The target is a MYND-type domain-containing protein from Aspergillus, possibly a single domain of it: MPRNYALLADQSVFPCFLDLPGDYTCPQVGGGKYGCLLLEIISIERFTRLVLRTFDREDFPVTVAFYTGDQGNSLADDPKLKPGNTIAILFPRQHYFLDGTVGVRQEHYGYFKLFPAQLNVLFQLSDEMRSWPGKFATHKKCHGCGKKDKTLLRCAKCGVVAYCDKDCQKAGWEEKGHKKMCKVIADEGFRTLVMKPERMDPIADLSFRMLREAYEFGLRAL

The starting design is a 65-residue minibinder: GLENLTEEEREKFARQMSKALKALKKAKEFLEEDPDDEDAKREFISTIGIIAYILYQIIKAAFKN

Predicted structure:
């Protein structure tokens, strides 16, 4: 059965850092995976340039250093740029930095998105979404108790899940994990990332595909 | 020492090292086929750097006490 949403556990689309190609890779050397790298931000440093200390899905430490023309200044003021949030980076390569750390040398804006959740919350949400009907049509069944064919009230914050009453809303919020997931489901970048799973092989989303093609066309030399 | 690593940490580091060693093996094979390939040389050296970083992380975890 085709999936309704992208599956973040699918490592062909969302590889770990160690499965990425290296900076100097020709296709023959390793053929590493092009995809979307998901990293949780631990700390944000701004000495000469913006540097993020992160970890990936395998708990591997990953440094993200911004070598944009403004050294990350435009991103530094983004309210989503904070510890505990996730950065998704398109088409990254492994880079070995002079300070002995490893990670991603980010050359251009537009090849990443920030999400307002911890990495484990994103994976948990993705697993729950395996059972969701398409087009976020989750409002036809109570998120708390699972009953359908009832008058349900949508969550005022995200508009996606719905509940029979306040007791079911409390159950959804506290017991079904909605408290952690509500802000993510409401995030337009996240919804765009997951809405067309059959087209994510692995950069099927038009905006991500266009960015990948621009990166591969010749911006690597910059 | 190393006996201080939890089973979970040991499994994690083993997976990380296995991936890095596979990448090194591939880089070595390509370099053996064309020893003058500058990109293959740099990839081989960079992969050694990644392995060194993993070893540093293992030592750091083992001596956290």
């Amino acid at each position: 059965m085709p999936r309704n949403y992208a599956l973040l556990a699918d490592q062909s689309v969302f590889p770990c850092f160690l499965d990425l190609p290296g900076d100097y890779t020709c296709p023959q050397v390793g053929g590493g995976k092009y995809g979307c790298l998901l990293l949780e931000i631990i700390s944000i440093e701004r000495f000469t340039r913006l540097v993020l200390r992160t970890f990936d899905r395998e708990d591997f430490p990953v440094t993200v250093a911004f070598y944009t023309g403004d050294q990350g200044n435009s991103l530094a003021d983004d309210p989503k740029l904070k510890p505990g949030n996730t950065i998704a980076i398109l088409f990254p390569r492994q880079h070995y930095f002079l300070d002995g750390t490893v990670g991603v040398r980010q050359e251009h804006y537009g090849y990443f998105k920030l999400f307002p959740a911890q990495l484990n919350v994103l994976f948990q949400l993705s697993d729950e979404m395996r059972s969701w009907p398409g087009k976020f049509a989750t409002h036809k069944k109570c998120h708390g108790c699972g009953k359908k064919d009832k008058t349900l009230l949508r969550c005022a914050k995200c508009g996606v899940v719905a509940y029979c009453d306040k007791d079911c809303q409390k159950a959804g919020w506290e017991e079904k994990g909605h408290k952690k997931m509500c802000k993510v489901i409401a995030d337009e970048g996240f919804r765009t990332l997951v809405m067309k799973p059959e087209r994510m092989d692995p950069i099927a989303d038009l905006s991500f595909r266009m960015l990948r093609e621009a990166y591969e066309f010749g911006l690597r030399a910059l | 020492g190393l006996e201080n690593l939890t089973e979970e940490e040991r499994e994690k580091f083993a997976r990380q090292m296995s991936k890095a060693l596979k990448a090194l093996k591939k880089a070595k094979e390509f370099l053996e086929e064309d020893p003058d390939d500058e990109d293959a040389k740099r990839e081989f050296i960079s992969t050694i750097g990644i392995i060194a970083y993993i070893l540093y992380q293992i030592i750091k975890a083992a001596f956290k006490n």

Two binder helices cover the site. Helix 1 pairs Lys12, Arg15 and Lys19 with the target's Asp59, Glu58 and Asp19, respectively. Helix 2 runs from a target loop bearing Tyr24 and Thr25 to a largely nonpolar surface around Leu18, Phe60, Pro61 and Val102. All structures and changes in binding described here are computed, not measured.

## Round 1: Phe30 and Gln57

With F30L/Q57E, the predicted verdict is a large impairment. Binder Phe30 rests against the target's Gln28 and Val29, and Gln57 against its Pro61. The mutations remove a ring and put a charge beside a nonpolar residue, but the variant has no reliable pose to show which matters.

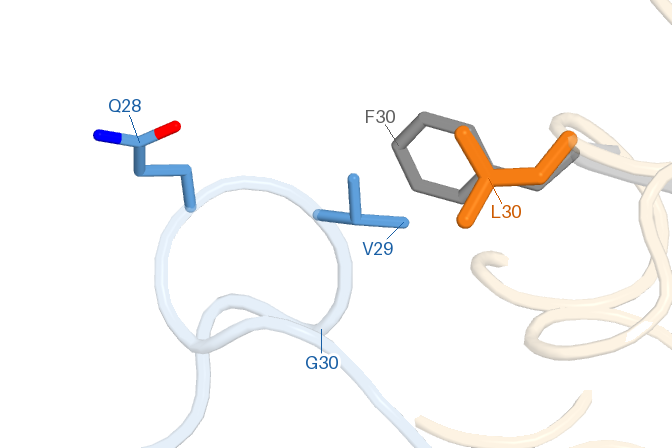
F30L near target Gln28, Val29 and Gly30, with the old side chain gray, the new one orange and target residues blue. Here and below, any dashes link polar atoms that lie close in one sampled model; only those that persist from model to model count as bonds in the text.

## Round 2: Arg15 and Tyr53

Modelling suggests that R15M/Y53N hinders recognition of the target. Methionine cannot keep Arg15's salt bridge to target Glu58, and asparagine is much smaller than Tyr53, which lies against target Phe60, Pro61, Thr101 and Val102. The resulting pose is uncertain.

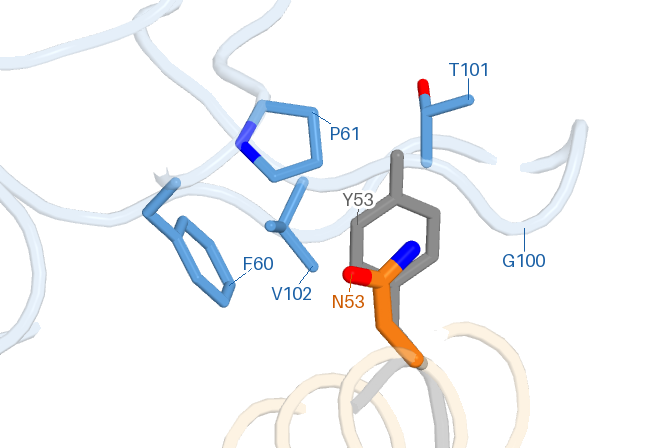
Y53N with target Phe60, Pro61 and Gly100 to Val102.

## Round 3: Glu43, Ile50 and Gln57

In sum, E43I/I50L/Q57D is predicted to be far worse, and it cannot be placed with confidence. Isoleucine lacks the group through which Glu43 hydrogen-bonds to target Thr25. Leucine reshapes the side chain touching target Gln94, and position 57 again brings an acid toward target Pro61.

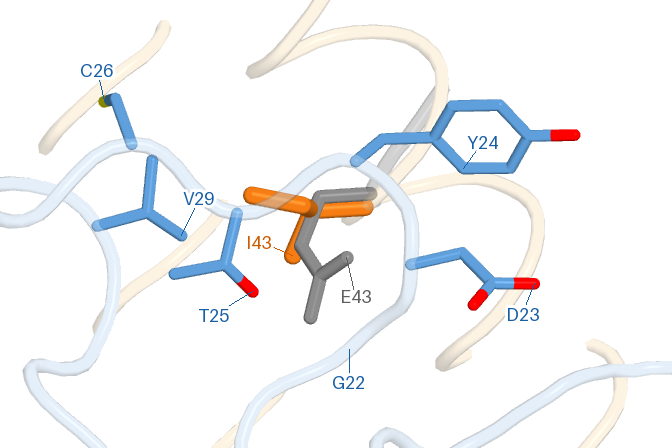
E43I, laid onto the earlier pose, with target Gly22 to Cys26 and Val29.

## Round 4: Tyr53 and Ile54

Y53N/I54V gives a large rise in predicted affinity and becomes the running best. Binder Asn53 gives up most of the tyrosine's packing, but keeps target Val102 and hydrogen-bonds to the backbone of target Gly100. Val54 retains the isoleucine's contacts with target Leu18 and Phe60. Binder Gln57 now reaches Phe60 as Gln16 leaves it, while Glu43 loses its hydrogen bond to target Thr25.

Two smaller side chains may let helix 2 settle more closely, though neither can take sole credit. Since Y53N also appeared in round 2, its companion mutation evidently matters.

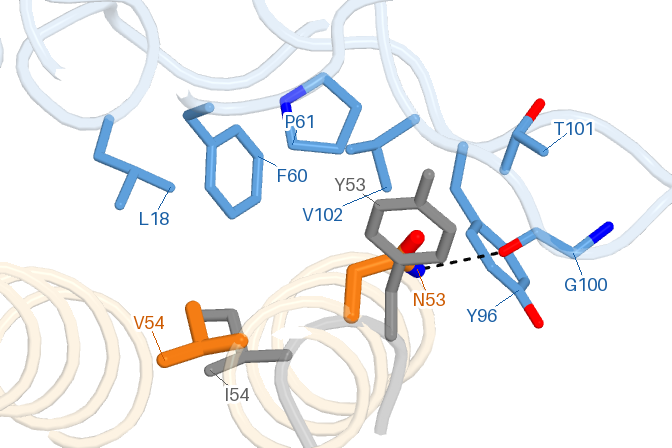
Y53N/I54V among target Leu18, Phe60, Pro61, Tyr96 and Gly100 to Val102.

## Round 5: Arg15, Lys19 and Phe30

If tested, R15E/K19M/F30Y is expected to fall far behind the running best. The charges pairing with target Glu58 and Asp19 are reversed and removed, respectively, and the ring touching target Thr25 and Val29 gains a hydroxyl. No dependable pose emerges, but lost charge complementarity is a plausible cause.

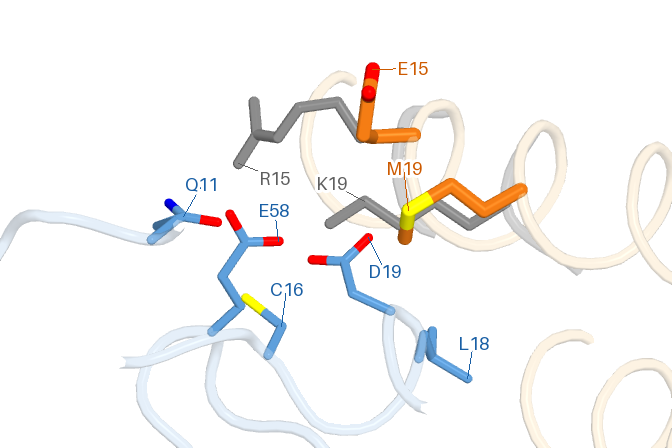
R15E/K19M, laid onto the earlier pose, with target Gln11, Cys16, Leu18, Asp19 and Glu58.

## Round 6: Arg15 and Asn53

For R15G/N53D, the computed verdict is a severe impairment, with an unresolved pose. Glycine forfeits the salt bridge to target Glu58 and tends to destabilize helices. Aspartate matches Asn53 in size but lacks its amide NH₂, the likely donor to the backbone of target Gly100.

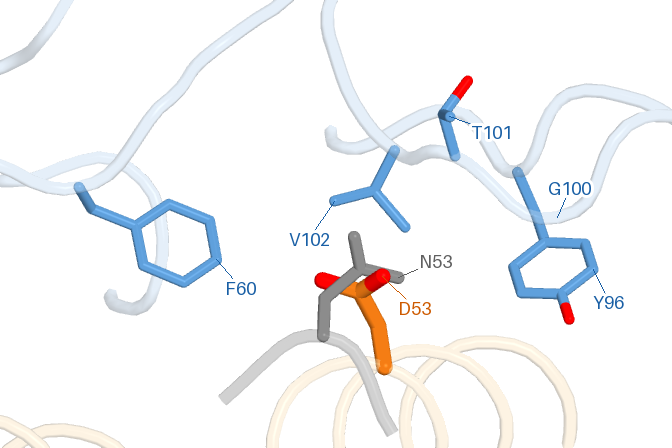
N53D with target Phe60, Tyr96 and Gly100 to Val102.

## Round 7: Asp39 and Glu43

The calculations suggest that D39I/E43Y greatly hinders recognition. Binder Asp39 grazes target Tyr24, while Glu43 hydrogen-bonds to that residue's backbone and touches target Gly22 and Thr25. The variant docks differently, with Ile39 on target Phe60 and Tyr96, and Tyr43 on Phe60 and Pro61. The greasier pair may be drawn away from the loop toward this nonpolar surface.

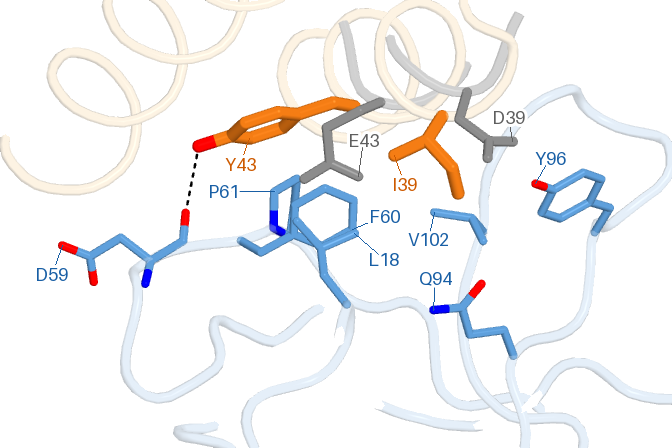
D39I/E43Y, with the old binder laid onto the new pose, near target Phe60, Pro61 and Tyr96.

## Round 8: Lys12 and Gln57

K12L/Q57M is, in a word, worse by prediction. Binder Leu12 leans on target Glu58 in place of the lysine's salt bridge to Asp59. Met57 keeps the glutamine's contacts with target Phe60 and Pro61, but binder Val54 loses target Leu18. The added hydrophobicity apparently fails to repay these losses.

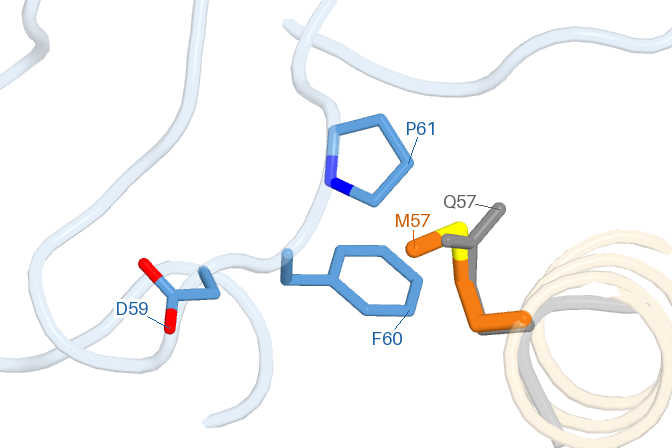
Q57M beside target Asp59, Phe60 and Pro61.

## Round 9: Arg42 and Asn53

With R42E/N53Y, predicted affinity drops steeply. Position 42 still touches target Tyr24 despite its reversed charge. The restored Tyr53 packs against target Phe60, Thr101 and Val102, without the hydrogen bond to Gly100.

Binder Gln16, Lys19 and Glu43 gain contacts, whereas Phe30, Ile50 and Gln57 lose target Thr25, Gln94 and Phe60, respectively. This partial return to the starting arrangement suggests that the ring alters how the binder sits, although Glu42 may also contribute.

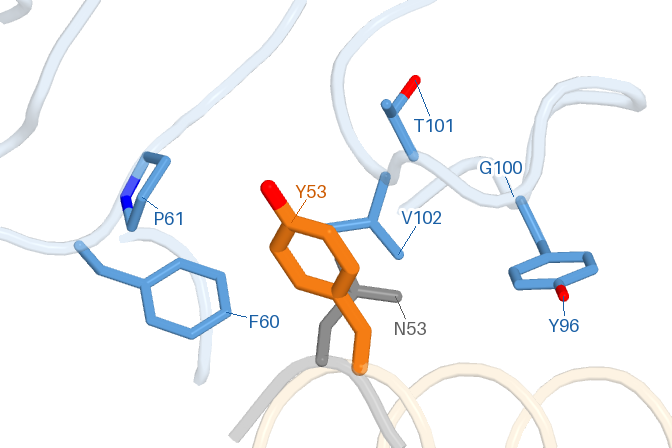
N53Y with target Phe60, Pro61, Tyr96 and Gly100 to Val102.

## Round 10: Lys12 and Lys26

K12I/K26M should finish well behind the running best in predicted binding, and its placement is uncertain. Binder Lys26 only brushes target Gly30 and Gly31, so losing Lys12's salt bridge to target Asp59 is the more obvious suspect, as in round 8.

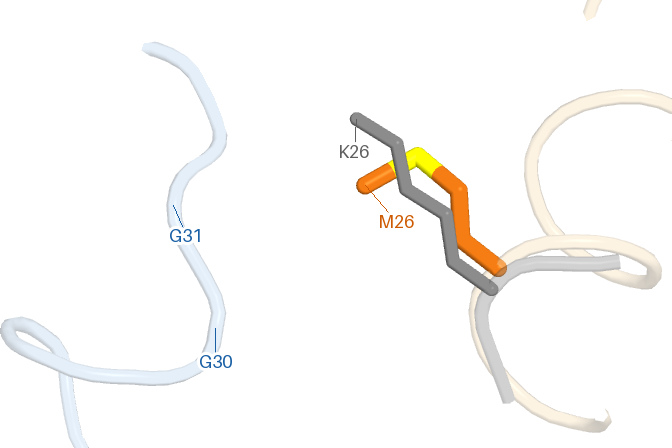
K26M beside target Gly30 and Gly31.

## Round 11: Lys19, Ile50 and Val54

If K19A/I50V/V54I is introduced, a large impairment is predicted. Alanine removes Lys19's salt bridge to target Asp19 and probably its packing on Leu18. Position 50 shrinks beside target Gln94 and Val102, while position 54 regains its original bulk against target Leu18 and Phe60. No trustworthy pose is available to help separate these effects.

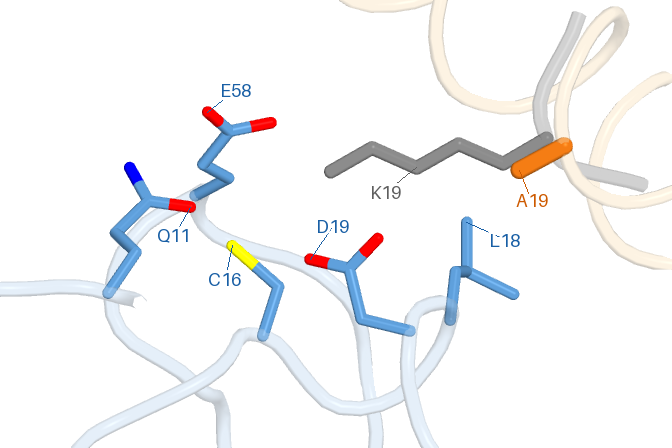
K19A, laid onto the earlier pose, with target Gln11, Cys16, Leu18, Asp19 and Glu58.

## Round 12: Asp37, Arg42 and Glu43

Modelling suggests that D37N/R42M/E43Q enhances recognition, and all three mutations are carried forward. Binder position 37 lies in a loop, with no steady target contact before or after. Met42 packs on target Tyr24 as arginine did. Gln43 keeps the hydrogen bond to the Tyr24 backbone and the contact with target Thr25, though not with Gly22.

The contacts change too little to explain the gain. Neutral side chains may be cheaper to bury against this loop, which also carries the target's Asp23.

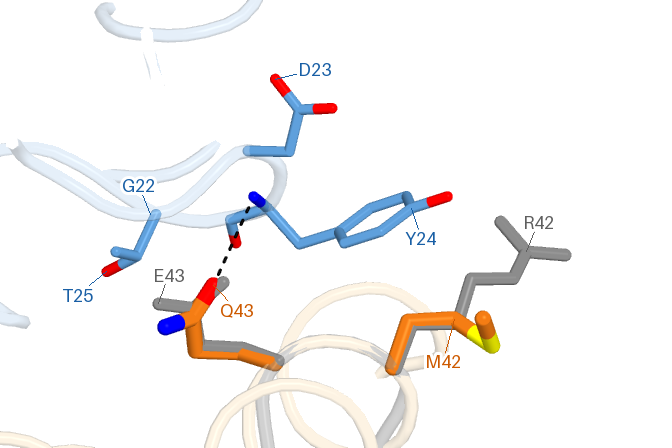
R42M/E43Q, with the old binder laid onto the new pose, beside target Gly22 to Thr25.

## Round 13: Arg15, Gln16 and Lys19

Taken together, R15M/Q16L/K19L is computed to be much worse, with no convincing pose. These nonpolar residues cannot form the salt bridges to target Glu58 and Asp19. Binder Gln16, which touches target Leu18 and hydrogen-bonds to the Glu58 backbone, also loses its amide.

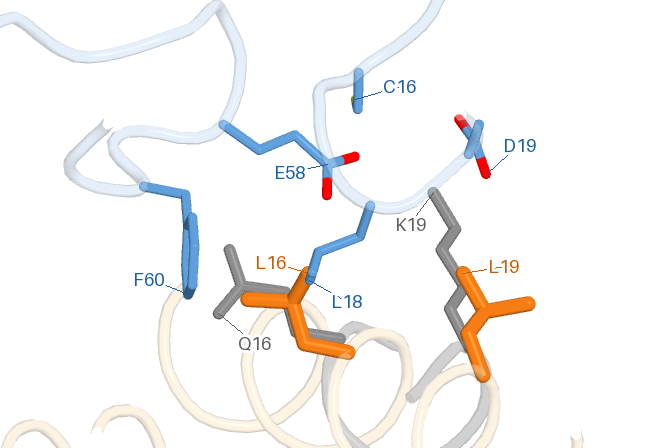
Q16L/K19L, laid onto the earlier pose, with target Cys16, Leu18, Asp19, Glu58 and Phe60.

## Round 14: Gln16, Ser46 and Val54

Q16M/S46H/V54W sends predicted affinity sharply down. Methionine lacks Gln16's amide, histidine enlarges a serine that only skims target Tyr24 and Tyr96, and tryptophan replaces the compact valine against target Leu18 and Phe60. Crowding is plausible, but the pose is too uncertain to show it.

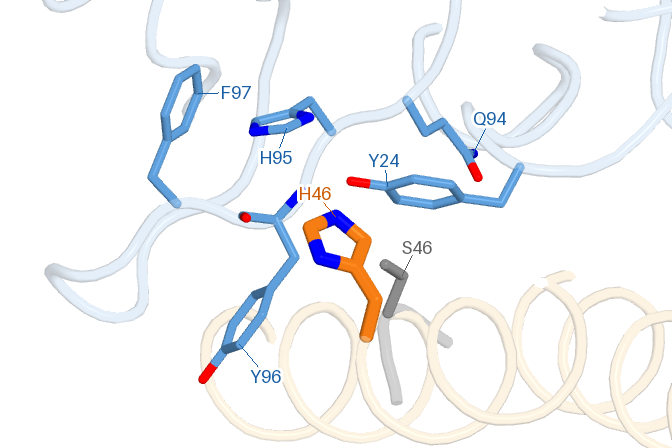
S46H, laid onto the earlier pose, with target Tyr24 and Gln94 to Phe97.

## Round 15: Asp34, Gln43 and Ser46

D34R/Q43G/S46N is expected to trail the running best by a wide margin. Binder loop position 34 has no steady target contact either way. Asn46 now packs on target Tyr24 and Tyr96, and binder Lys19 adds target Cys16 and a salt bridge to Glu58. However, Gly43 loses the hydrogen bond to Tyr24 and scarcely meets the loop, while binder Lys26 leaves target Gly30. The new contacts seem a poor exchange for that anchor.

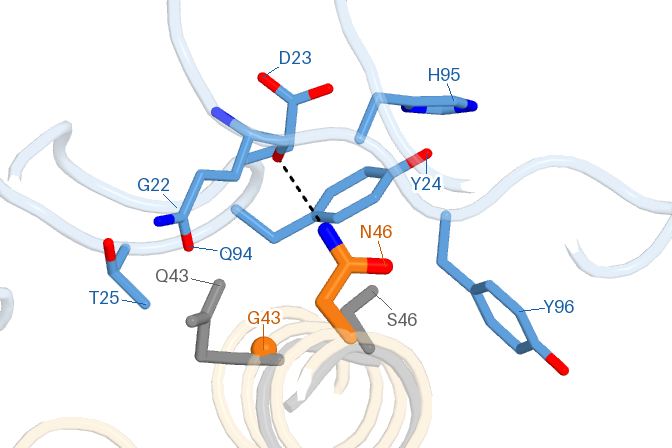
Q43G/S46N with target Gly22 to Thr25 and Gln94 to Tyr96.

## Round 16: Gln43 and Gly49

With Q43E/G49L, the modelled verdict is a major impairment. Binder Glu43 hydrogen-bonds to target Thr25 instead of the Tyr24 backbone. Leu49 presses on target Tyr96, which glycine hardly reached. Binder Lys26, Phe30 and Gln57 lose target Gly30, Thr25 and Phe60, respectively. Because glutamate was tolerated in earlier designs, leucine wedging the surfaces apart is a reasonable inference.

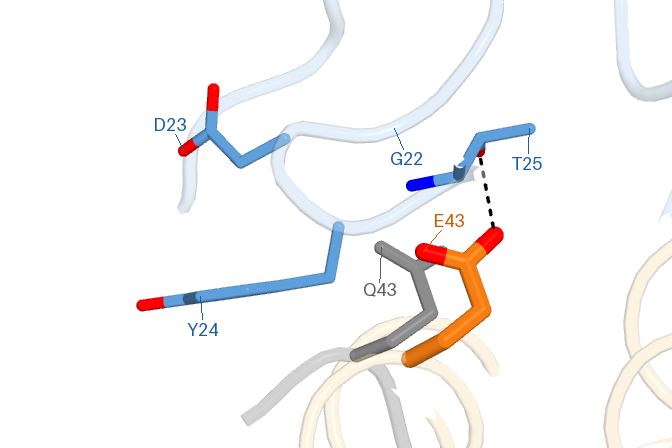
Q43E beside target Gly22 to Thr25.

## Round 17: Lys12, Gln16 and Lys19

The calculations indicate that K12I/Q16N/K19I strongly hinders recognition and leaves the pose in doubt. The isoleucines cannot form salt bridges with target Asp59 and Asp19, and Asn16 may be too short to reach the backbone of target Glu58.

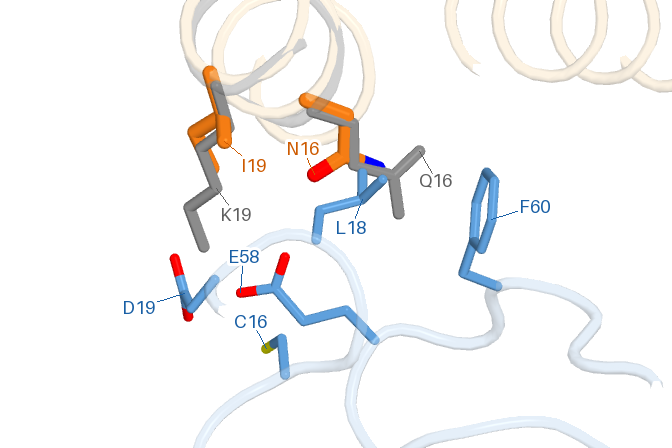
Q16N/K19I, laid onto the earlier pose, with target Cys16, Leu18, Asp19, Glu58 and Phe60.

## What the target asks of a binder

The overall best is the round 12 design, carrying D37N/R42M/E43Q/Y53N/I54V: GLENLTEEEREKFARQMSKALKALKKAKEFLEEDPDNEDAKMQFISTIGIIANVLYQIIKAAFKN

Its interface is modelled with confidence, and it is predicted to bind far better than the starting design.

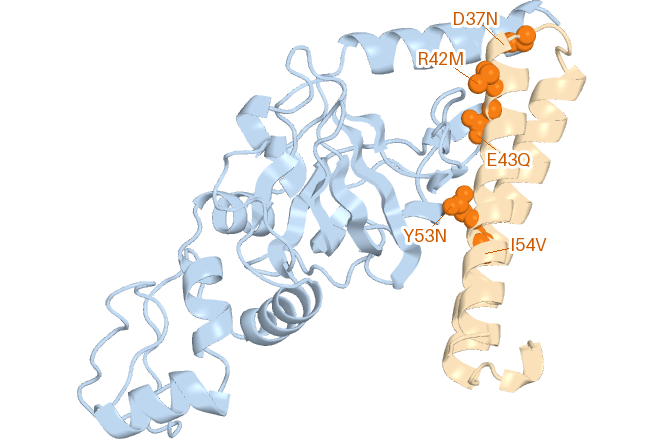
The final complex, with the target pale blue, the binder pale orange and side chains that differ from the start as orange spheres.

No mutation was tried alone, so preferences at single positions remain inferences. On helix 1, the predictions favor positive side chains at 12, 15 and 19, facing target Asp59, Glu58 and Asp19. Every variant that removed one of these charges fared worse. They also favor keeping Gln16 for the Glu58 backbone and Phe30 against target Thr25 and Val29.

On helix 2, they favor neutral Met42 and Gln43 at the target's Tyr24 loop, with position 43 able to hydrogen-bond. Asn53, which bonds to the target's Gly100 backbone, is favored together with a compact Val54 on Leu18 and Phe60. Binder Ile50 and Gln57 complete the packing against target Gln94, Val102, Phe60 and Pro61.

The predictions argue against acids at binder positions 53 and 57, added bulk at 46, 49 and 54, and replacing polar anchors with hydrophobic residues. This target appears to prefer matched charges and modest side chains that reach its backbone.